User: The target is a YolD-like family protein from Bacillaceae: MKDRGIMKWMPAFIQPEQMKMMKEAQADYYKLEKPVLDEHEIEEINSTILEAIEFTQEVTVTYFENGSFKPCMGYIHFLDQYNKHIRVMDKFEEVHRIKFEDIINVQII

The starting antibody Fv, numbered sequentially along each chain, is: VH: QVQLVESGPGLVQPSQSLSITCTVSGFSLTDRAIHWVRQSPGKGLEWLGVIGRDGKKIYNAAFISRLSITKDNSKSQVFFKMNSLQPNDTAVYYCDRQKSGDESISYWGQGTLVTVSA VL: DVLMTQSPLSLPVSLGDQASISCRSSQTLLHNNVNVYVEWYLQKPGQSPKLLIYKVTNRAYGVPDRFSGSGSGTDFTLKISRVEAEDLGVYYCFQTFHDPPTFGGGTKLEIK

Folding the sequences together gives this model.
Amino acid sequence: MKDRGIMKWMPAFIQPEQMKMMKEAQADYYKLEKPVLDEHEIEEINSTILEAIEFTQEVTVTYFENGSFKPCMGYIHFLDQYNKHIRVMDKFEEVHRIKFEDIINVQII
Amino acid sequence: QVQLVESGPGLVQPSQSLSITCTVSGFSLTDRAIHWVRQSPGKGLEWLGVIGRDGKKIYNAAFISRLSITKDNSKSQVFFKMNSLQPNDTAVYYCDRQKSGDESISYWGQGTLVTVSA
Amino acid sequence: DVLMTQSPLSLPVSLGDQASISCRSSQTLLHNNVNVYVEWYLQKPGQSPKLLIYKVTNRAYGVPDRFSGSGSGTDFTLKISRVEAEDLGVYYCFQTFHDPPTFGGGTKLEIK
């Protein structure tokens, strides 16, 4: 029987070329460099997002923005492949849009 | 053009209830949460509570026994009610729409002064 | 509740000076080694508070680049590189990570 965990075959909503754009480094004495994720890390992110949606699990999304890492905590409300972002609903029912290319890590709480 | 306007009674007698209406324009209450904050000389800025886009309510525990926030999406109105007012509840009361992940701006009403007579 | 302690309470400056305002939280605002939800507001006389900085470092819409936020854990700073007359007022820090959200006590930026 084929593996039910073949979520890696799912059309990658976080595609490698989007992640390659993340290698822009900004030189600033208050800013970090944006990490470059390898294929394994991208696949883990994609897999965790799908799991969190399927089982309605709260996540912490770590993303890179304006020279630093930022957290976003909540439930993945929607996956928008056309506009290339996820929507995370926080504890106040406010929606946050996080571009696929900016996602560094997703951790189920 | 996003706008929030508070409308309240101005003067309240001790032990009475406060009712304030926040009327919003330029956006839908089905899309955004509305927070309530007050500002007093003795306590500064205090966060009171929030009503979410889907109607979830979170209240500051210090006020939960006497605070009720409701809304009517079709009227673009949020209703703030606080019972058992005392003179130290004298403050300017604000409704606000905090920033979203898409927009890096918050919108506050002008505030309404509520005085609780001694 | 998380106490947000600002210093100084009053900061007299000359126009063109650099200003630095400190905010310290009574509990860590670090989650998974990433700073969470610290905001800065400016309230000018007779006005409502206006957002300056969110998520520790991000400038709000229309906020000049002379404003910068920094910090980690329990210590957060707002800097103004060259104070202008429009910058005068009371600055508040604000955290939304711990319940309830709490404001700092304010720092009044005023002319020396």

Every structure and binding effect here comes from computation, not experiment.

Round 1 changes H to S at position 31 of VL, in CDR-L1. H31 hydrogen-bonds to target T60 and rests against T60 and M73. Would the variant bind weaker than the start, or stronger?

Advisor: Much weaker, the prediction says, with no reliable binding pose. Serine is probably too short to reach T60 or cover M73 as the ring does.

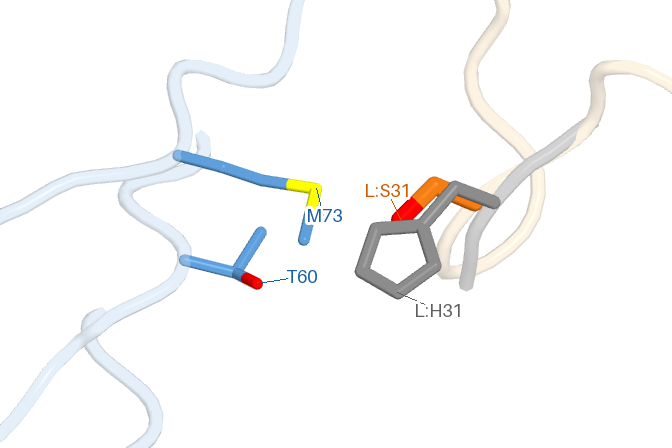
VL H to S at position 31, near target T60 and M73, with the old side chain gray, the new one orange and target residues blue. These views use one predicted model apiece and draw its polar contacts as dashes; the description keeps to bonds found in a majority of the models.

User: Round 2 changes S to R at position 100 of VH, in CDR-H3. S100 grazes target E94 and V95. Is this predicted to be the better binder?

Advisor: No, predicted far worse, and its placement is uncertain. Although target E94 offers an opposite charge, arginine may be too bulky here or be repelled by target R97.

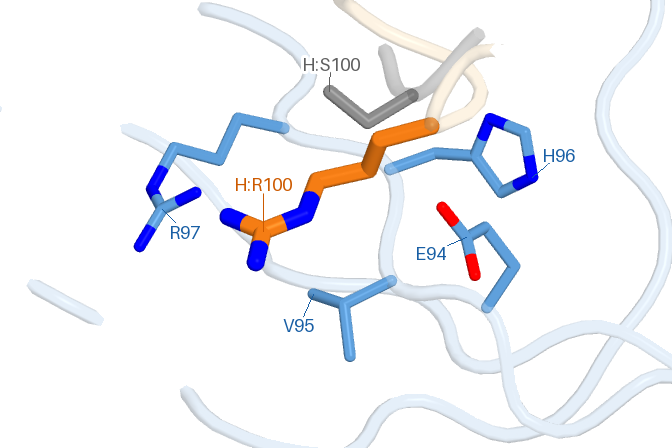
VH S to R at position 100, superimposed, with target E94, V95, H96 and R97.

User: Round 3 changes T to R at position 57 of VL, in CDR-L2. T57 hydrogen-bonds to target K70. Would the variant lose grip?

Advisor: Yes, its predicted grip loosens sharply, and no dependable pose emerges. A long positive side chain probably makes a poor neighbor for that lysine.

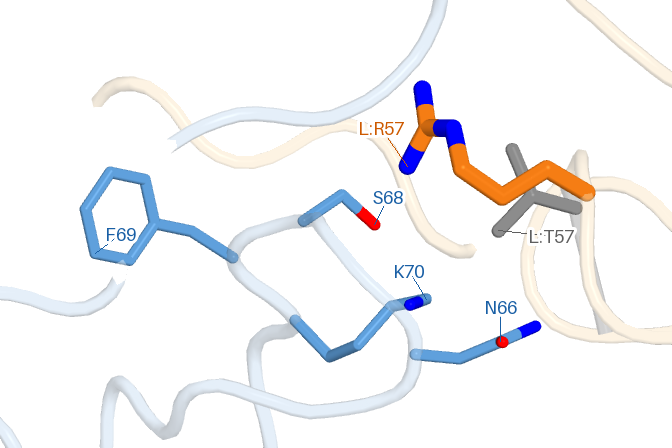
VL T to R at position 57, superimposed, with target N66, S68, F69 and K70.

User: Round 4 combines H to Y at position 35 of VH with N to R at position 58 and F to V at position 97 of VL. H35 presses on target F92, N58 hydrogen-bonds to target E65 and K70, and F97 contacts target M73 and bonds through its backbone to K91. Is this a gain-of-binding variant?

Advisor: No, it is predicted to lose binding heavily, without a trustworthy pose. Crowding at target F92, repulsion from K70 or lost cover on M73 could each contribute.

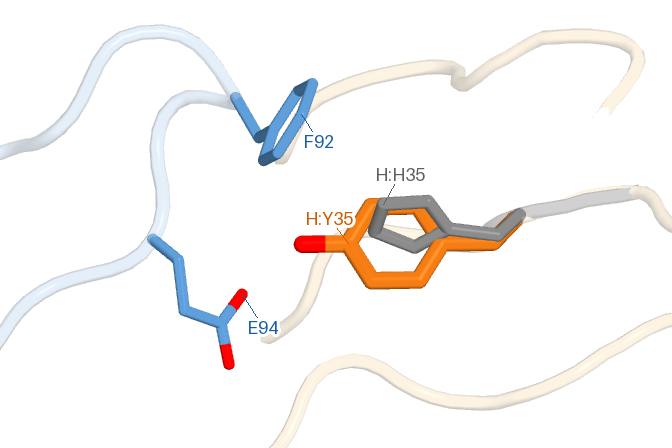
VH H to Y at position 35, superimposed, with target F92 and E94.

User: Round 5 changes D to G at position 102 of VH, in CDR-H3. D102 lies against target R97 in a salt bridge. Does binding go up, down or flat?

Advisor: Far down in the prediction, with the pose unresolved. Glycine removes the charge pair and may also make the loop floppier.

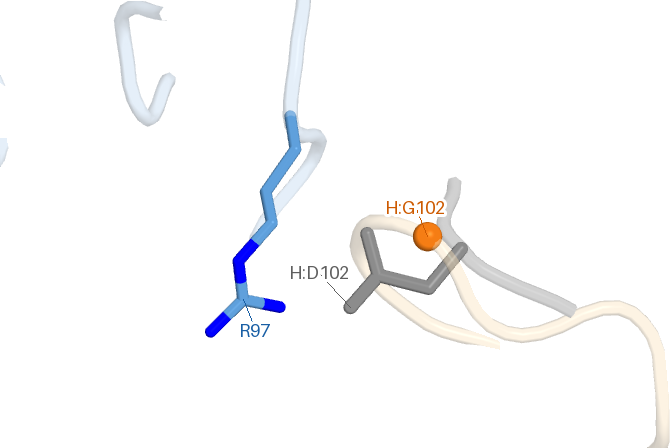
VH D to G at position 102, with target R97.

User: Round 6 changes S to P at position 100 of VH, the serine skimming target E94 and V95. Weaker or stronger than the running best?

Advisor: Probably neither; roughly equal in the model, so the start remains the running best. Proline brushes target V95 and H96, while VH G55 loses its backbone hydrogen bond to target E93. Given the arginine result, this position seems to tolerate compact residues.

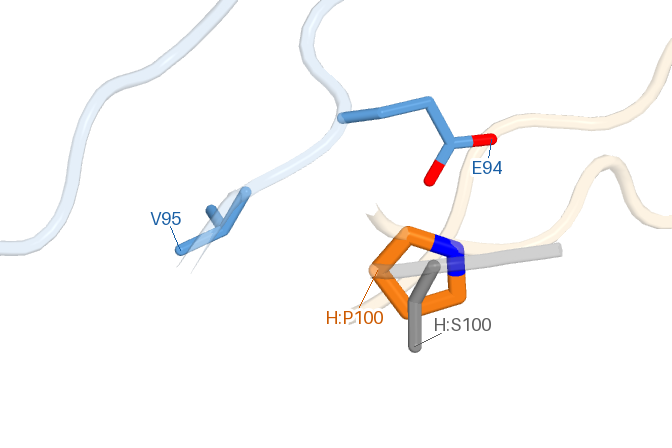
VH S to P at position 100, with target E94 and V95.

User: Round 7 changes T to V at position 96 of VL, in CDR-L3. The backbone of T96 hydrogen-bonds to target K91. Is the variant predicted to bind better?

Advisor: No, predicted far worse, with no convincing pose. Valine has the same backbone and a similar shape, so the contacts don't explain this. The hydroxyl may help shape the loop.

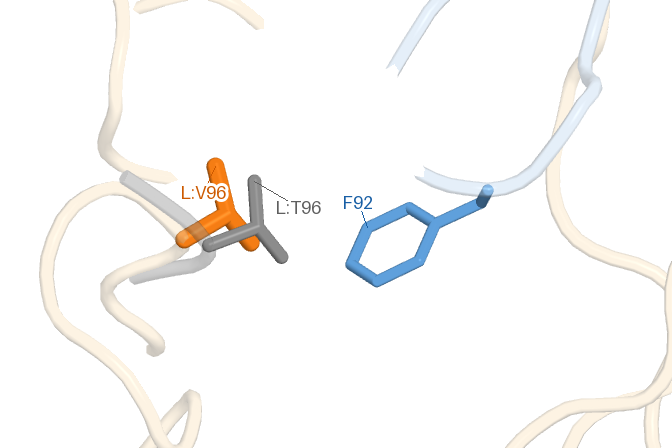
VL T to V at position 96, superimposed, with target F92.

User: Round 8 changes D to E at position 54 of VH, in CDR-H2. D54 leans on target E93 and makes a backbone hydrogen bond to it, despite their like charges. Would the grip loosen?

Advisor: No, its grip is predicted to tighten, and it becomes the running best. The backbone bond and like charge persist, but its packing on E93 fades, as does that of VH R53 on target M89. The contacts don't explain the gain; perhaps the longer chain places its charge more comfortably.

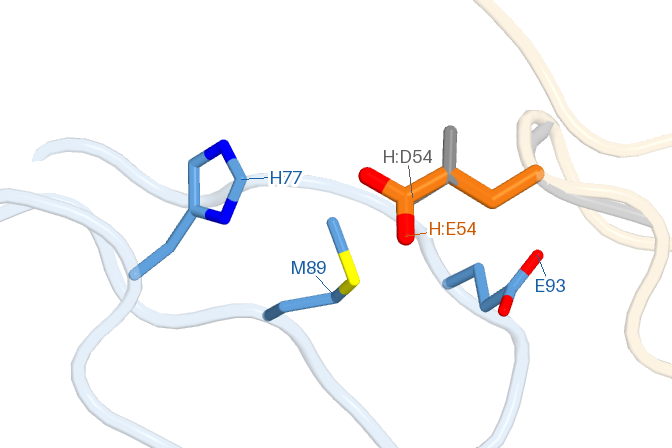
VH D to E at position 54, superimposed, with target H77, M89 and E93.

User: Round 9 combines A to S at position 33 of VH with V to S at position 36 and Y to N at position 37 of VL. A33 sits against target E94 and V36 against target P71, while Y37 contacts target M73 and hydrogen-bonds to its backbone. Should this count as a gain of binding?

Advisor: Yes, it gains predicted binding, and all three changes carry forward. VH S33 stays against target E94, bonds to it through the backbone, and hydrogen-bonds to the backbone of target F92. VL S36 only grazes target P71, and VL N37 makes no lasting contact. The new hydroxyl at VH 33 may help, but no change is isolated.

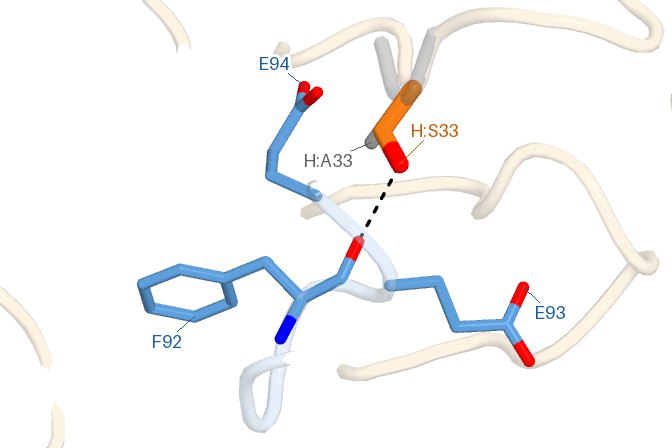
VH A to S at position 33, with target F92, E93 and E94.

User: Round 10 changes N to D at position 58 of VL, in CDR-L2. N58 now hydrogen-bonds to target E65 and N66. Up, down or flat?

Advisor: Up, as predicted, making this the running best. D58 bonds to and rests on target N66 and forms a salt bridge with target K70. VL K55 gains a salt bridge to target E65, while VH G101 loses a backbone bond to target H96. The charge pairs probably outweigh having D58 close to the negative E65.

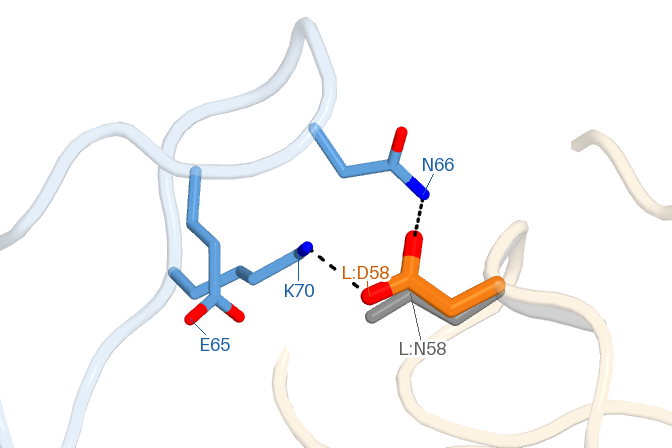
VL N to D at position 58, with target E65, N66 and K70.

User: Round 11 changes F to L at position 97 of VL. F97 covers target M73, and its backbone bonds to target K91. Weaker or stronger?

Advisor: About equal in the prediction, so F97 stays. Leucine keeps the backbone bond but loses the packing, suggesting that this contact with target M73 adds little.

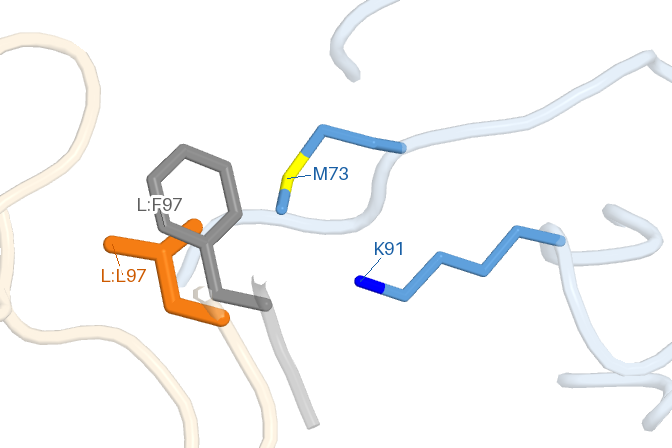
VL F to L at position 97, with target M73 and K91.

User: Round 12 changes I to V at position 105 of VH, in CDR-H3. I105 has no persistent target contact. Is this the better binder?

Advisor: No, predicted comparable, and I105 stays. Valine also stays clear of the target, so trimming a carbon probably matters little.

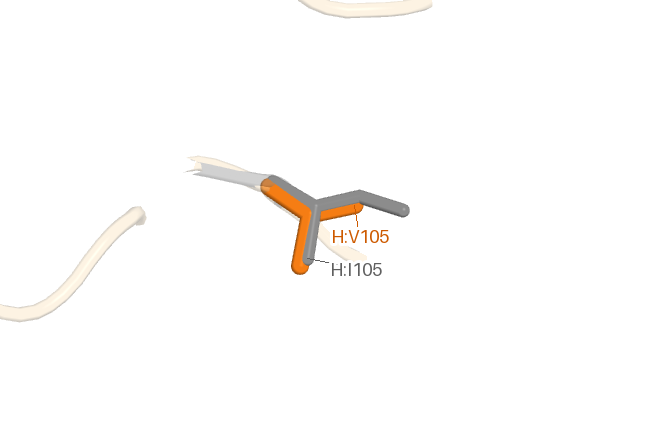
VH I to V at position 105, superimposed, with no target residue near enough to draw.

User: Round 13 combines E to L at position 54 of VH with H to Y at position 31 and D to N at position 58 of VL. E54 now rests on target M89 and E93, with its backbone bond to E93. H31 engages target T60 and M73, and D58 target N66 and K70. Would the variant lose grip?

Advisor: Yes, its modelled grip loosens, and it is dropped. L54 and Y31 preserve the old packing and hydrogen bonds. N58 hydrogen-bonds to target E65, N66 and K70, but its salt bridge is gone, along with that between VL K55 and target E65. Undoing round 10 is the likeliest cause, though the other changes may contribute.

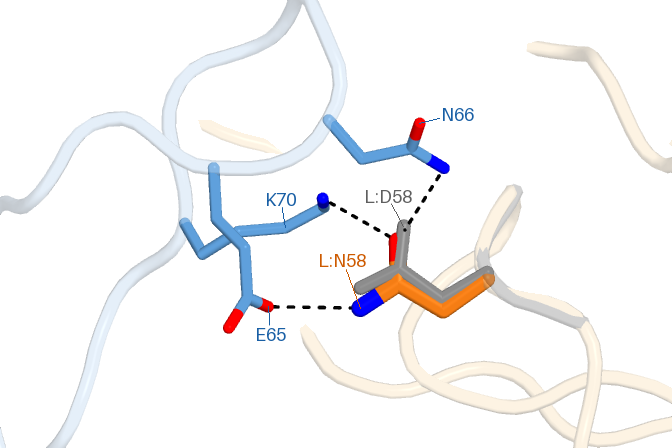
VL D to N at position 58, superimposed, with target E65, N66 and K70.

User: Round 14 combines S to K at position 33 and G to S at position 101 of VH with D to P at position 58 of VL. S33 bonds to the backbone of target F92 and touches E94, G101 skims target V95, H96 and R97, and D58 pairs with target N66 and K70. Is this a gain of binding?

Advisor: No, a large predicted loss, with no credible pose. Lysine may overfill the space by target F92, and proline cannot pair with target K70, but the effects can't be separated.

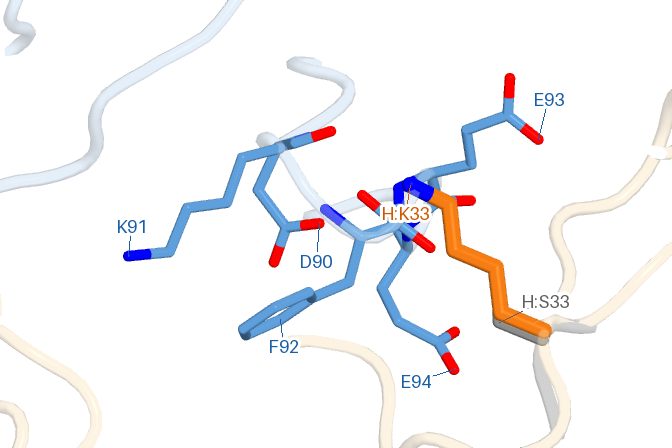
VH S to K at position 33, superimposed, with target D90, K91, F92, E93 and E94.

User: Round 15 combines R to H at position 32 and S to T at position 33 of VH with T to V at position 96 of VL. R32 forms a salt bridge with target E94, S33 contacts target F92 and E94, and T96 makes a backbone bond to target K91. Up, down or flat?

Advisor: Down in the model, so the running best stands. T33 keeps serine's contacts, but H32 loses steady contact with the target. V96 only brushes target K91, and VL F97 loses its backbone bond there too. Both losses plausibly count, though valine, which fares badly alone, still permits a pose here.

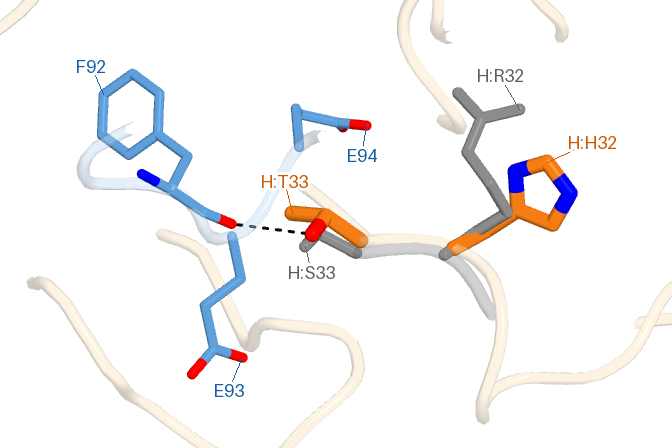
VH S to T at position 33 and R to H at position 32, superimposed, with target F92, E93 and E94.

User: Which design is best overall?

Advisor: The round 10 design, predicted to bind far better than the start, with a confidently modelled interface. It carries VH S33 and E54 and VL S36, N37 and D58: VH: QVQLVESGPGLVQPSQSLSITCTVSGFSLTDRSIHWVRQSPGKGLEWLGVIGREGKKIYNAAFISRLSITKDNSKSQVFFKMNSLQPNDTAVYYCDRQKSGDESISYWGQGTLVTVSA VL: DVLMTQSPLSLPVSLGDQASISCRSSQTLLHNNVNSNVEWYLQKPGQSPKLLIYKVTDRAYGVPDRFSGSGSGTDFTLKISRVEAEDLGVYYCFQTFHDPPTFGGGTKLEIK

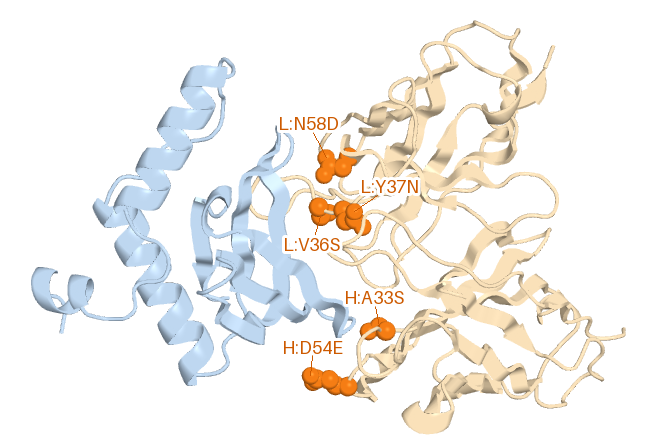
The final complex, target pale blue and binder pale orange, with side chains that differ from the start as orange spheres.

User: What does this target want from a binder?

Advisor: The predictions favor opposite charges at several points: VH D102 against target R97, VH R32 against E94, VL D58 against K70, VL K55 against E65 and VL D99 against K91. Single changes support D102 and D58 most directly.

Target F92 nestles among the rings and hydrophobic side chains of VH H35, W47, V50 and I58 and VL P101, with a small hydroxyl residue at VH 33 bonding to its backbone. CDR-H2 holds target E93 through backbone bonds, with glutamate preferred over aspartate at VH 54. VL 31 appears to need a polar ring for target T60 and M73, and VL 96 is best left as threonine beside target K91.

The predictions disfavor arginine at VH 100 or VL 57, shrinking VL H31 to serine, and removing the acids that pair with target R97 and K70.